Scientist: An arginine stands out on one strand of this site, with leucines nearby and acidic loops around it. The target is LptA, a lipopolysaccharide export protein from Gammaproteobacteria, and the binder is a 76-residue helical minibinder.

Target sequence: MKPSGNLTHRLLSIMAALLLAGPASAFDLDSDTPIKVSADSARLDDTEGTAIYTGDVELVQGATQLNAERVVLYRSPEGLNRIEASGEPARYRQPAREGEAMTDARARTITWSAAENRLTFERQAVIEQGNNVFRGDIIQYDTVRRVVTAEGGTPSEESSGRVEMVIQPRSSSNPINE

Starting binder: SEEEERALERRLQALEDRMEVLRGRRAALEAAAAEGDTEEVRRRQRETMAMMAAVEMQIIEVLQRLRRVRRRRAQQ

Predicted structure:
Amino acid sequence: MKPSGNLTHRLLSIMAALLLAGPASAFDLDSDTPIKVSADSARLDDTEGTAIYTGDVELVQGATQLNAERVVLYRSPEGLNRIEASGEPARYRQPAREGEAMTDARARTITWSAAENRLTFERQAVIEQGNNVFRGDIIQYDTVRRVVTAEGGTPSEESSGRVEMVIQPRSSSNPINE
Amino acid sequence: SEEEERALERRLQALEDRMEVLRGRRAALEAAAAEGDTEEVRRRQRETMAMMAAVEMQIIEVLQRLRRVRRRRAQQ
Repeated sequence: MKPSGNLTHRLLSIMAALLLAGPASAFDLDSDTPIKVSADSARLDDTEGTAIYTGDVELVQGATQLNAERVVLYRSPEGLNRIEASGEPARYRQPAREGEAMTDARARTITWSAAENRLTFERQAVIEQGNNVFRGDIIQYDTVRRVVTAEGGTPSEESSGRVEMVIQPRSSSNPINE
Repeated sequence: SEEEERALERRLQALEDRMEVLRGRRAALEAAAAEGDTEEVRRRQRETMAMMAAVEMQIIEVLQRLRRVRRRRAQQ
């Protein structure tokens, strides 16, 4: 009595697809974890559907954090669709997950787009992910795939317009601490 | 379920009603500040802004839950 291996392969494929989709790495509108904000002040602009938070702003979803001097949340009747953060610097931290190191990033401006599942880091952007460091004037980061997808930007006198990457050898890849 | 969706829609309406009350309070405090910007008026303005911000985040949370419920129902 031997059921075909197709059912076993299909179940494994479904589980693998679910594992690849996993919990979202950035702000995730499909998560049960609420998005919370704290700030020194807040103002709502009902005509544009925006909320503006200023002063030591912290936006949190679980262990994912965004810190800035100013954050603008854009909401439509369908929900939150865009976050714009600015500071000197604005800073984004995403916790480690299965086999992936923590992401710690900063820039003068950080924009999250729900529709594109994308973070954009602009002006003096630095993304640190494990032993990898990405630097540039503009860096785009896919929050579902957890990878840098575009880099560089228009050159200016204040920046090189380049992205630099340092890849470390794997010899330090076993974090047993904690 | 349809019951869960209707419950969330009722919660959303309650939060929007609360926001409308807070908008009225904000407007009244702005008028009061124009006639005399006292520390008490500024304190009430800060309190009102904090309440509005909290309600806004609750609306965002309810909209997230509605999005999930509506997706599950569309897949059935």

How do they meet?

Colleague: All the structures and binding effects here are computed, not measured. That arginine is the target's Arg75. The binder's second helix lies across it and the target's Leu44, then reaches a loop carrying Asp30 and Asp32. The first helix adds salt bridges to the target's Asp46.

Scientist: What happens to the binder with glutamine in place of Arg23 and glutamate in place of Ala53?

Colleague: Predicted affinity falls sharply, and no reliable bound arrangement emerges. Arg23 pairs with the target's Asp46, while Ala53 grazes its Ala42 and Tyr53. Losing a salt bridge could hurt, as could burying a charge, but this mutant can't separate them.

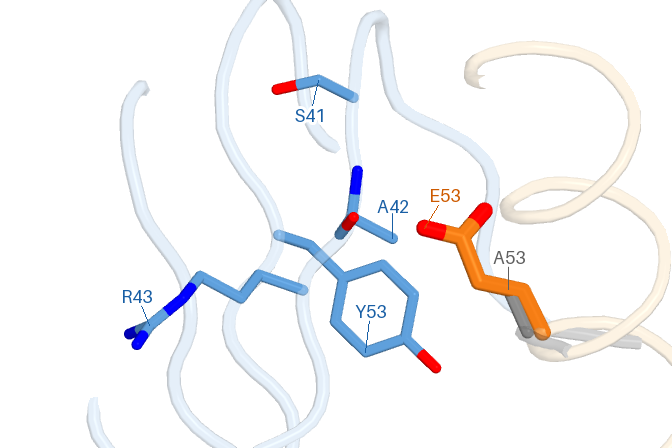
Glutamate in place of Ala53, overlaid on the earlier pose near the target's Ala42, Arg43 and Tyr53, with the old side chain gray, the new one orange and the target's residues blue. Throughout, dashed lines are the polar contacts of just the one model drawn; the discussion ignores those that don't recur across predictions.

Scientist: And glutamine in place of Leu63?

Colleague: Predicted affinity hardly moves. Like leucine, glutamine rests against the target's Arg75 and Gly79, and it adds hydrogen bonds to the backbone of Ser76 and Pro77. Those may only repay the cost of taking an amide out of water. The starting design remains the baseline.

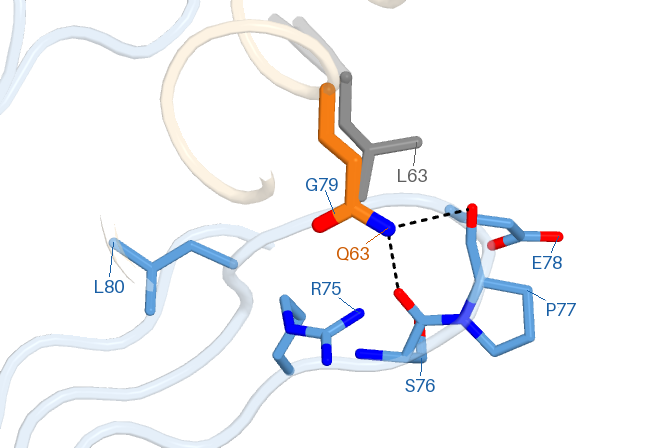
Glutamine in place of Leu63, beside the target's Arg75, Ser76, Pro77 and Gly79.

Scientist: What about valine in place of Ala53, with leucine in place of Met57?

Colleague: This mutant comes out ahead in the prediction. Valine settles against the target's Ala42, Arg43 and Tyr53, where alanine makes scant contact. Leucine trades methionine's packing on the target's Ile35 and Val37 for light contact with Val37, Tyr53 and Leu73. The binder's Met49 also gains the target's Leu44. Better filling at position 53 is a plausible reason, though neither swap is isolated. Both enter the baseline.

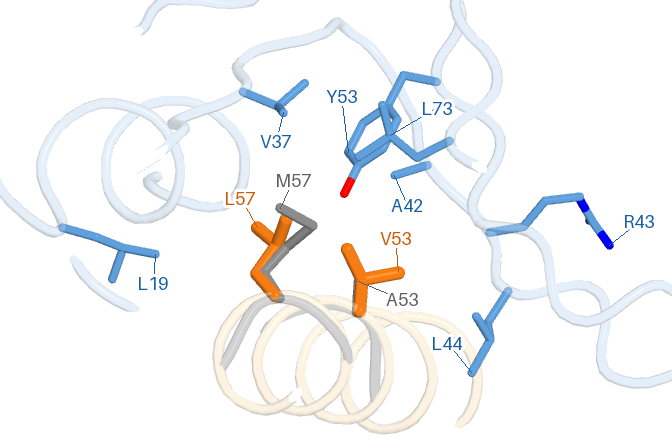
Valine in place of Ala53 and leucine in place of Met57, near the target's Val37, Ala42, Tyr53 and Leu73, with the old binder overlaid on the new pose.

Scientist: Suppose we have alanine in place of Val53 and isoleucine in place of Glu56?

Colleague: The modelled interaction gets much weaker, with no dependable pose. The swaps remove valine's packing and a glutamate that lies on the target's Leu44 and forms a salt bridge with its Arg75. The starting design docks with alanine at 53, so I suspect isoleucine contributes, but that is an inference. The baseline stands.

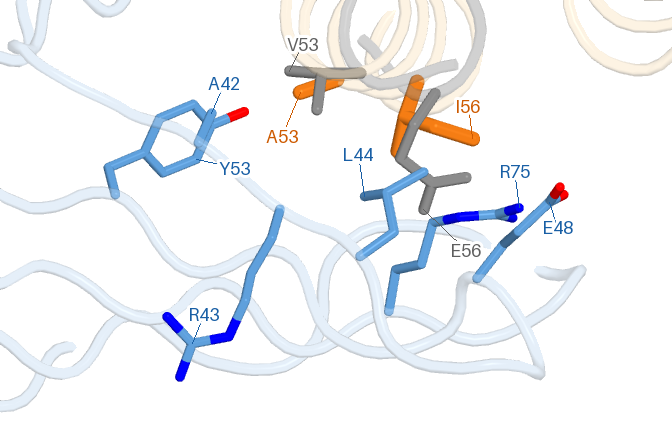
Alanine in place of Val53 and isoleucine in place of Glu56, near the target's Ala42, Leu44, Tyr53 and Arg75.

Scientist: How does glutamate in place of Ile59 fare?

Colleague: It makes a poorer predicted binder. Isoleucine packs against the target's Arg75, and glutamate keeps that contact while adding a salt bridge. The binder's Leu63 also shifts from the target's Pro77 to Glu78. Perhaps the ion pair doesn't repay the water it displaces, and a nonpolar neighbour suits arginine's long stem better. Ile59 stays.

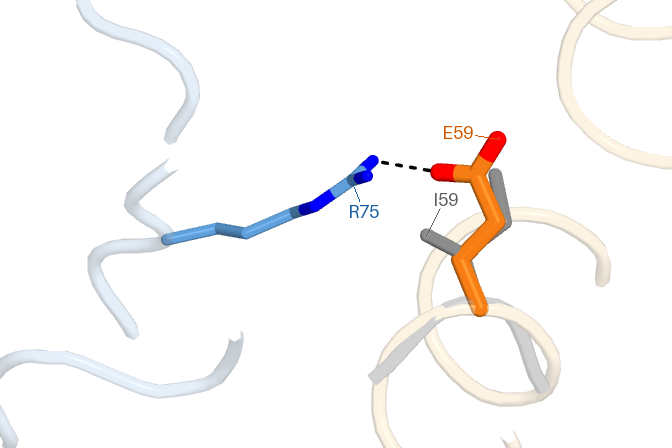
Glutamate in place of Ile59, beside the target's Arg75.

Scientist: And lysine in place of Arg68?

Colleague: The prediction shows essentially no change in affinity. Lysine preserves the salt bridge to the target's Asp32 but gives up arginine's packing on Asp30. Either positive side chain seems adequate here, and the baseline keeps arginine.

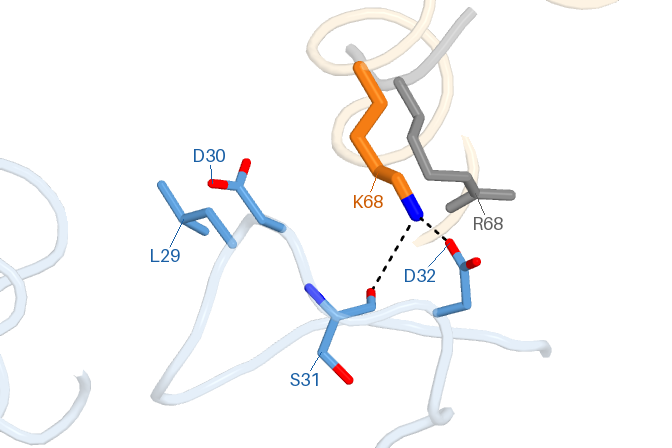
Lysine in place of Arg68, by the target's Asp30 and Asp32.

Scientist: What does phenylalanine in place of Glu56 do?

Colleague: Predicted affinity increases. The salt bridge to the target's Arg75 disappears, but the ring still touches Arg75 and Leu44 and now reaches Gly49, Thr50, Ala51 and Leu73. Small residues between larger ones offer room for a flat ring, and covering that surface apparently outweighs the ion pair. Meanwhile the binder's Arg23 leaves the target's Asp46 for Glu48, which Arg26 also engages. Phe56 joins the baseline.

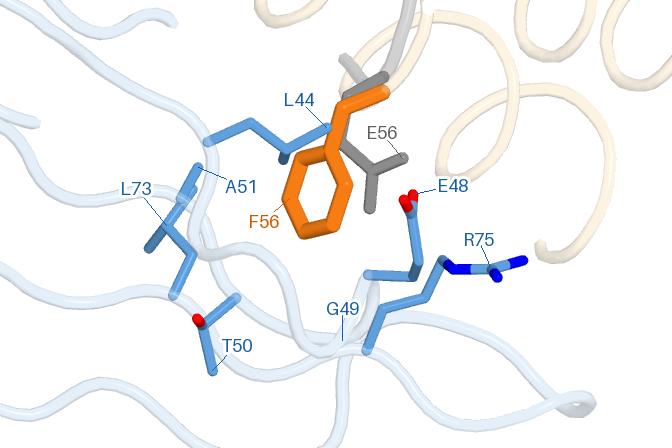
Phenylalanine in place of Glu56, among the target's Leu44, Gly49, Thr50, Ala51, Leu73 and Arg75.

Scientist: Then isoleucine in place of Val53?

Colleague: That one comes out behind in the prediction. Isoleucine retains the target's Ala42 and Tyr53 but loses Arg43, and the binder's Arg26 loses its salt bridge to the target's Glu48. The extra carbon may be more than this spot accommodates, so valine stays.

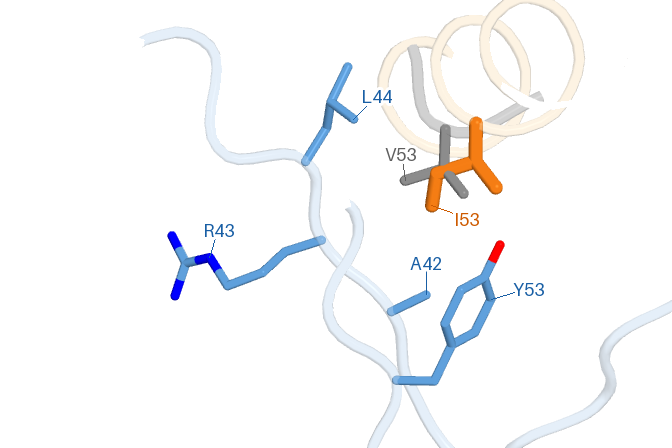
Isoleucine in place of Val53, near the target's Ala42, Arg43 and Tyr53.

Scientist: On the first helix, what about tyrosine in place of Glu16?

Colleague: The modelled interaction is about as strong as before. Glutamate has no lasting contact, and tyrosine only brushes the target's Arg75 and Pro77. The binder's Gln64 gains hydrogen bonds to the backbone of the target's Ser31 and Thr33, without evident benefit. Position 16 looks peripheral, and the swap isn't kept.

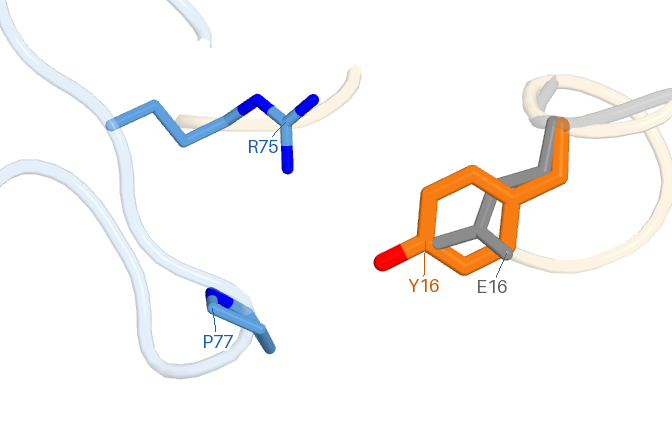
Tyrosine in place of Glu16, near the target's Arg75 and Pro77, with the old binder overlaid on the new pose.

Scientist: And histidine in place of Arg71?

Colleague: Predicted affinity holds roughly level. Arginine's salt bridge to the target's Asp30 goes, and histidine finds no regular partner. The binder's Arg67 also pairs with that aspartate in the starting design, which may make Arg71 dispensable. The baseline is unchanged.

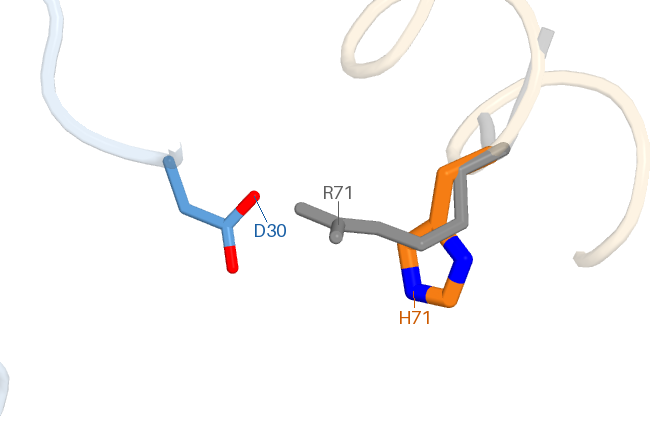
Histidine in place of Arg71, near the target's Asp30.

Scientist: What comes of serine in place of Phe56, together with glutamine in place of Leu63?

Colleague: It is a far poorer predicted binder. Serine touches only the target's Leu44, abandoning the rest of the patch under the ring. Glutamine again bonds to the backbone of the target's Ser76 and Pro77, but loses leucine's packing on Arg75 and Glu78. Since that swap alone is neutral on the starting design, losing the ring is the likelier cause. Neither is kept.

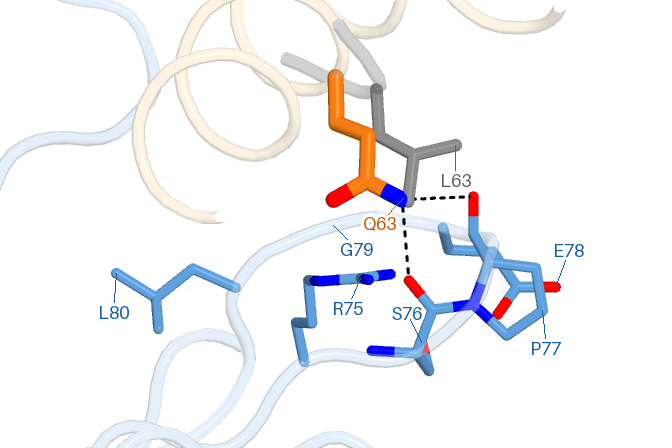
Glutamine in place of Leu63, along the target's stretch from Arg75 to Leu80.

Scientist: How about leucine in place of Arg26 and phenylalanine in place of Leu57?

Colleague: Predicted affinity decreases. Arginine's salt bridges to the target's Asp46 and Glu48 vanish, with nothing replacing them. Phenylalanine packs on the target's Ile35, Val37 and Leu73 more fully than leucine does. The lost charge pairs could outweigh that, or the ring could be too bulky, and the paired swaps leave it open. The baseline holds.

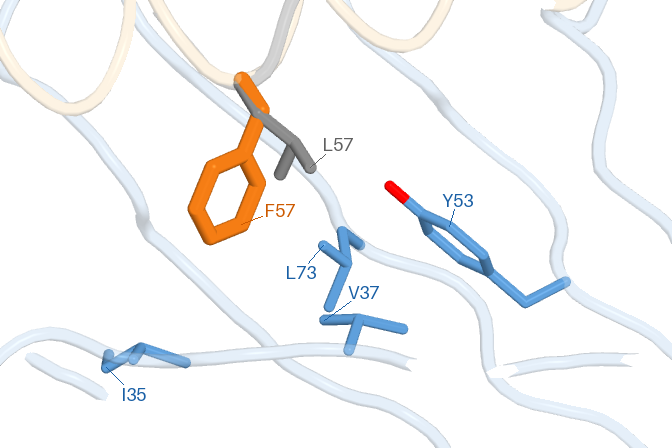
Phenylalanine in place of Leu57, among the target's Ile35, Val37, Tyr53 and Leu73.

Scientist: And tryptophan in place of Met49, with tyrosine in place of Gln64?

Colleague: Predicted affinity falls steeply, and the binder has no convincing placement. In the baseline, Met49 lies against the target's Arg43 and Leu44, and Gln64 against its Leu29. Both swaps put a large, rigid ring where a flexible chain fits, so crowding at either could be responsible. Neither carries forward.

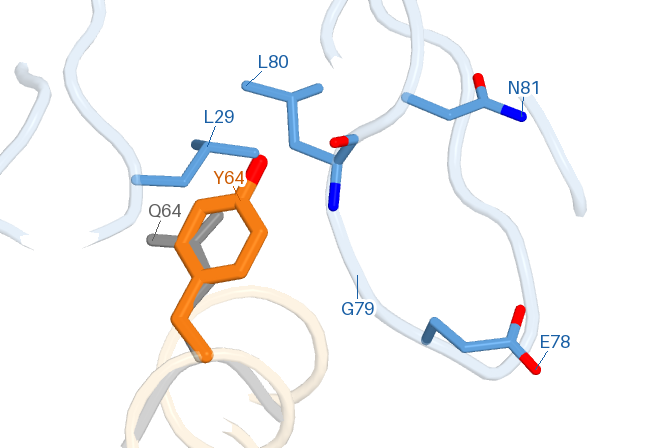
Tyrosine in place of Gln64, overlaid on the earlier pose near the target's Leu29, Gly79 and Leu80.

Scientist: What about asparagine in place of Glu61?

Colleague: The modelled interaction gets stronger. Glutamate has no consistent contact in the baseline, whereas asparagine packs on the target's Pro34 and hydrogen bonds to the backbone of Ile35. The binder's Gln64 also gains backbone bonds to the target's Ser31 and Thr33, though those appear with Tyr16 too, without benefit. So the likelier explanation is asparagine's own contacts, or shedding a negative charge near an acidic loop. Asn61 goes into the baseline.

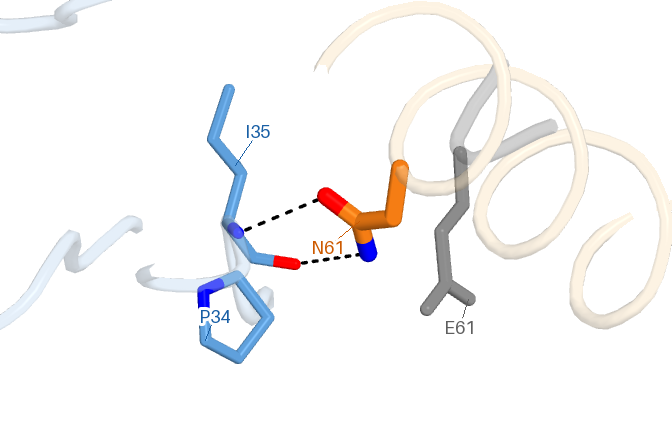
Asparagine in place of Glu61, beside the target's Pro34 and Ile35.

Scientist: And aspartate in place of Asn61, plus glutamate in place of Arg67?

Colleague: The mutant comes out behind in the prediction. Aspartate, which lacks the amide's hydrogen bond donor, loses the target's Pro34 and Ile35. Glutamate gives up arginine's contacts with the target's Leu29 and Asp30 and merely skims Glu78. The binder's Gln64 also lets go of the target's Ser31 and Thr33. Both swaps add negative charge near acidic loops, so either may hurt, and the baseline stays.

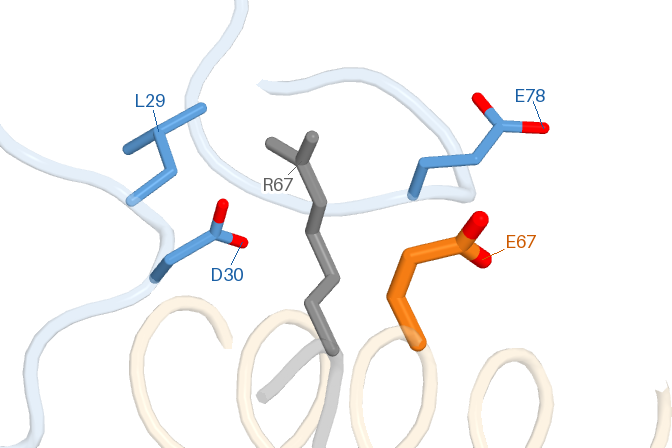
Glutamate in place of Arg67, near the target's Leu29, Asp30 and Glu78.

Scientist: What does tyrosine in place of Phe56 give?

Colleague: Predicted affinity is much the same. Tyrosine covers the same patch, also touches the target's Glu48, and hydrogen bonds to the backbone of Gly49 and Leu73. The binder's Ile59, however, loses the target's Arg75. The ring seems to matter more than the hydroxyl, and phenylalanine stays.

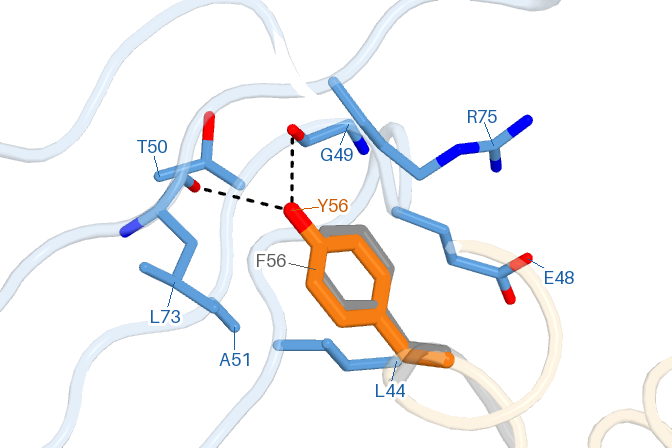
Tyrosine in place of Phe56, among the target's Leu44, Glu48, Gly49, Leu73 and Arg75.

Scientist: So which design is best overall?

Colleague: The one carrying Val53, Phe56, Leu57 and Asn61. It is a far better predicted binder than the start, and its interface is modelled with confidence.

Final binder: SEEEERALERRLQALEDRMEVLRGRRAALEAAAAEGDTEEVRRRQRETMAMMVAVFLQIINVLQRLRRVRRRRAQQ

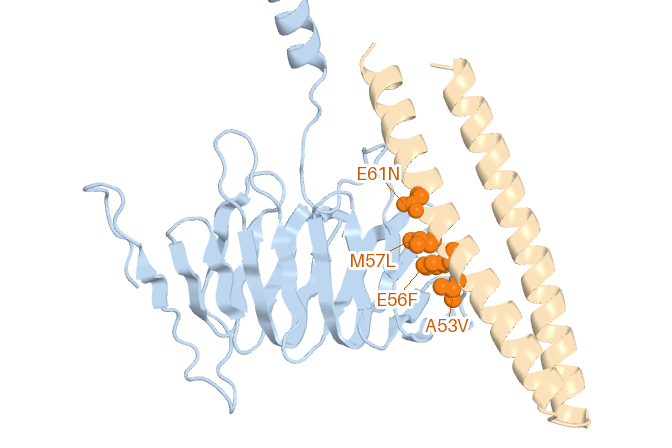
The whole final complex, with the target pale blue, the binder pale orange and the side chains that differ from the start as orange spheres.

Scientist: What does this target want from a binder?

Colleague: The predictions favor a closely fitted nonpolar face on the second helix. Binder position 56 suits phenylalanine or tyrosine, lying between the target's Leu44 and Arg75. Position 53 suits valine over isoleucine against the target's Ala42 and Tyr53. The binder's Met49 and Met52 cover the target's Leu44, Leu57 meets its Val37, and Ile59 and Ile60 flank its Arg75.

Around that core, the predictions favor a short neutral amide at 61 for the target's backbone, with Gln64 alongside. The best design also keeps arginines at 23, 26 and 67 facing acidic residues, though these are changed only in pairs of swaps. Positions 16, 63, 68 and 71 tolerate the alternatives tried.

The predictions argue against glutamate at 56 or 59, despite its salt bridge to the target's Arg75. Less certainly, they discourage serine or isoleucine at 56, a charge at 53, big rings at 49 or 64, and added negative charge beside the target's acidic loops.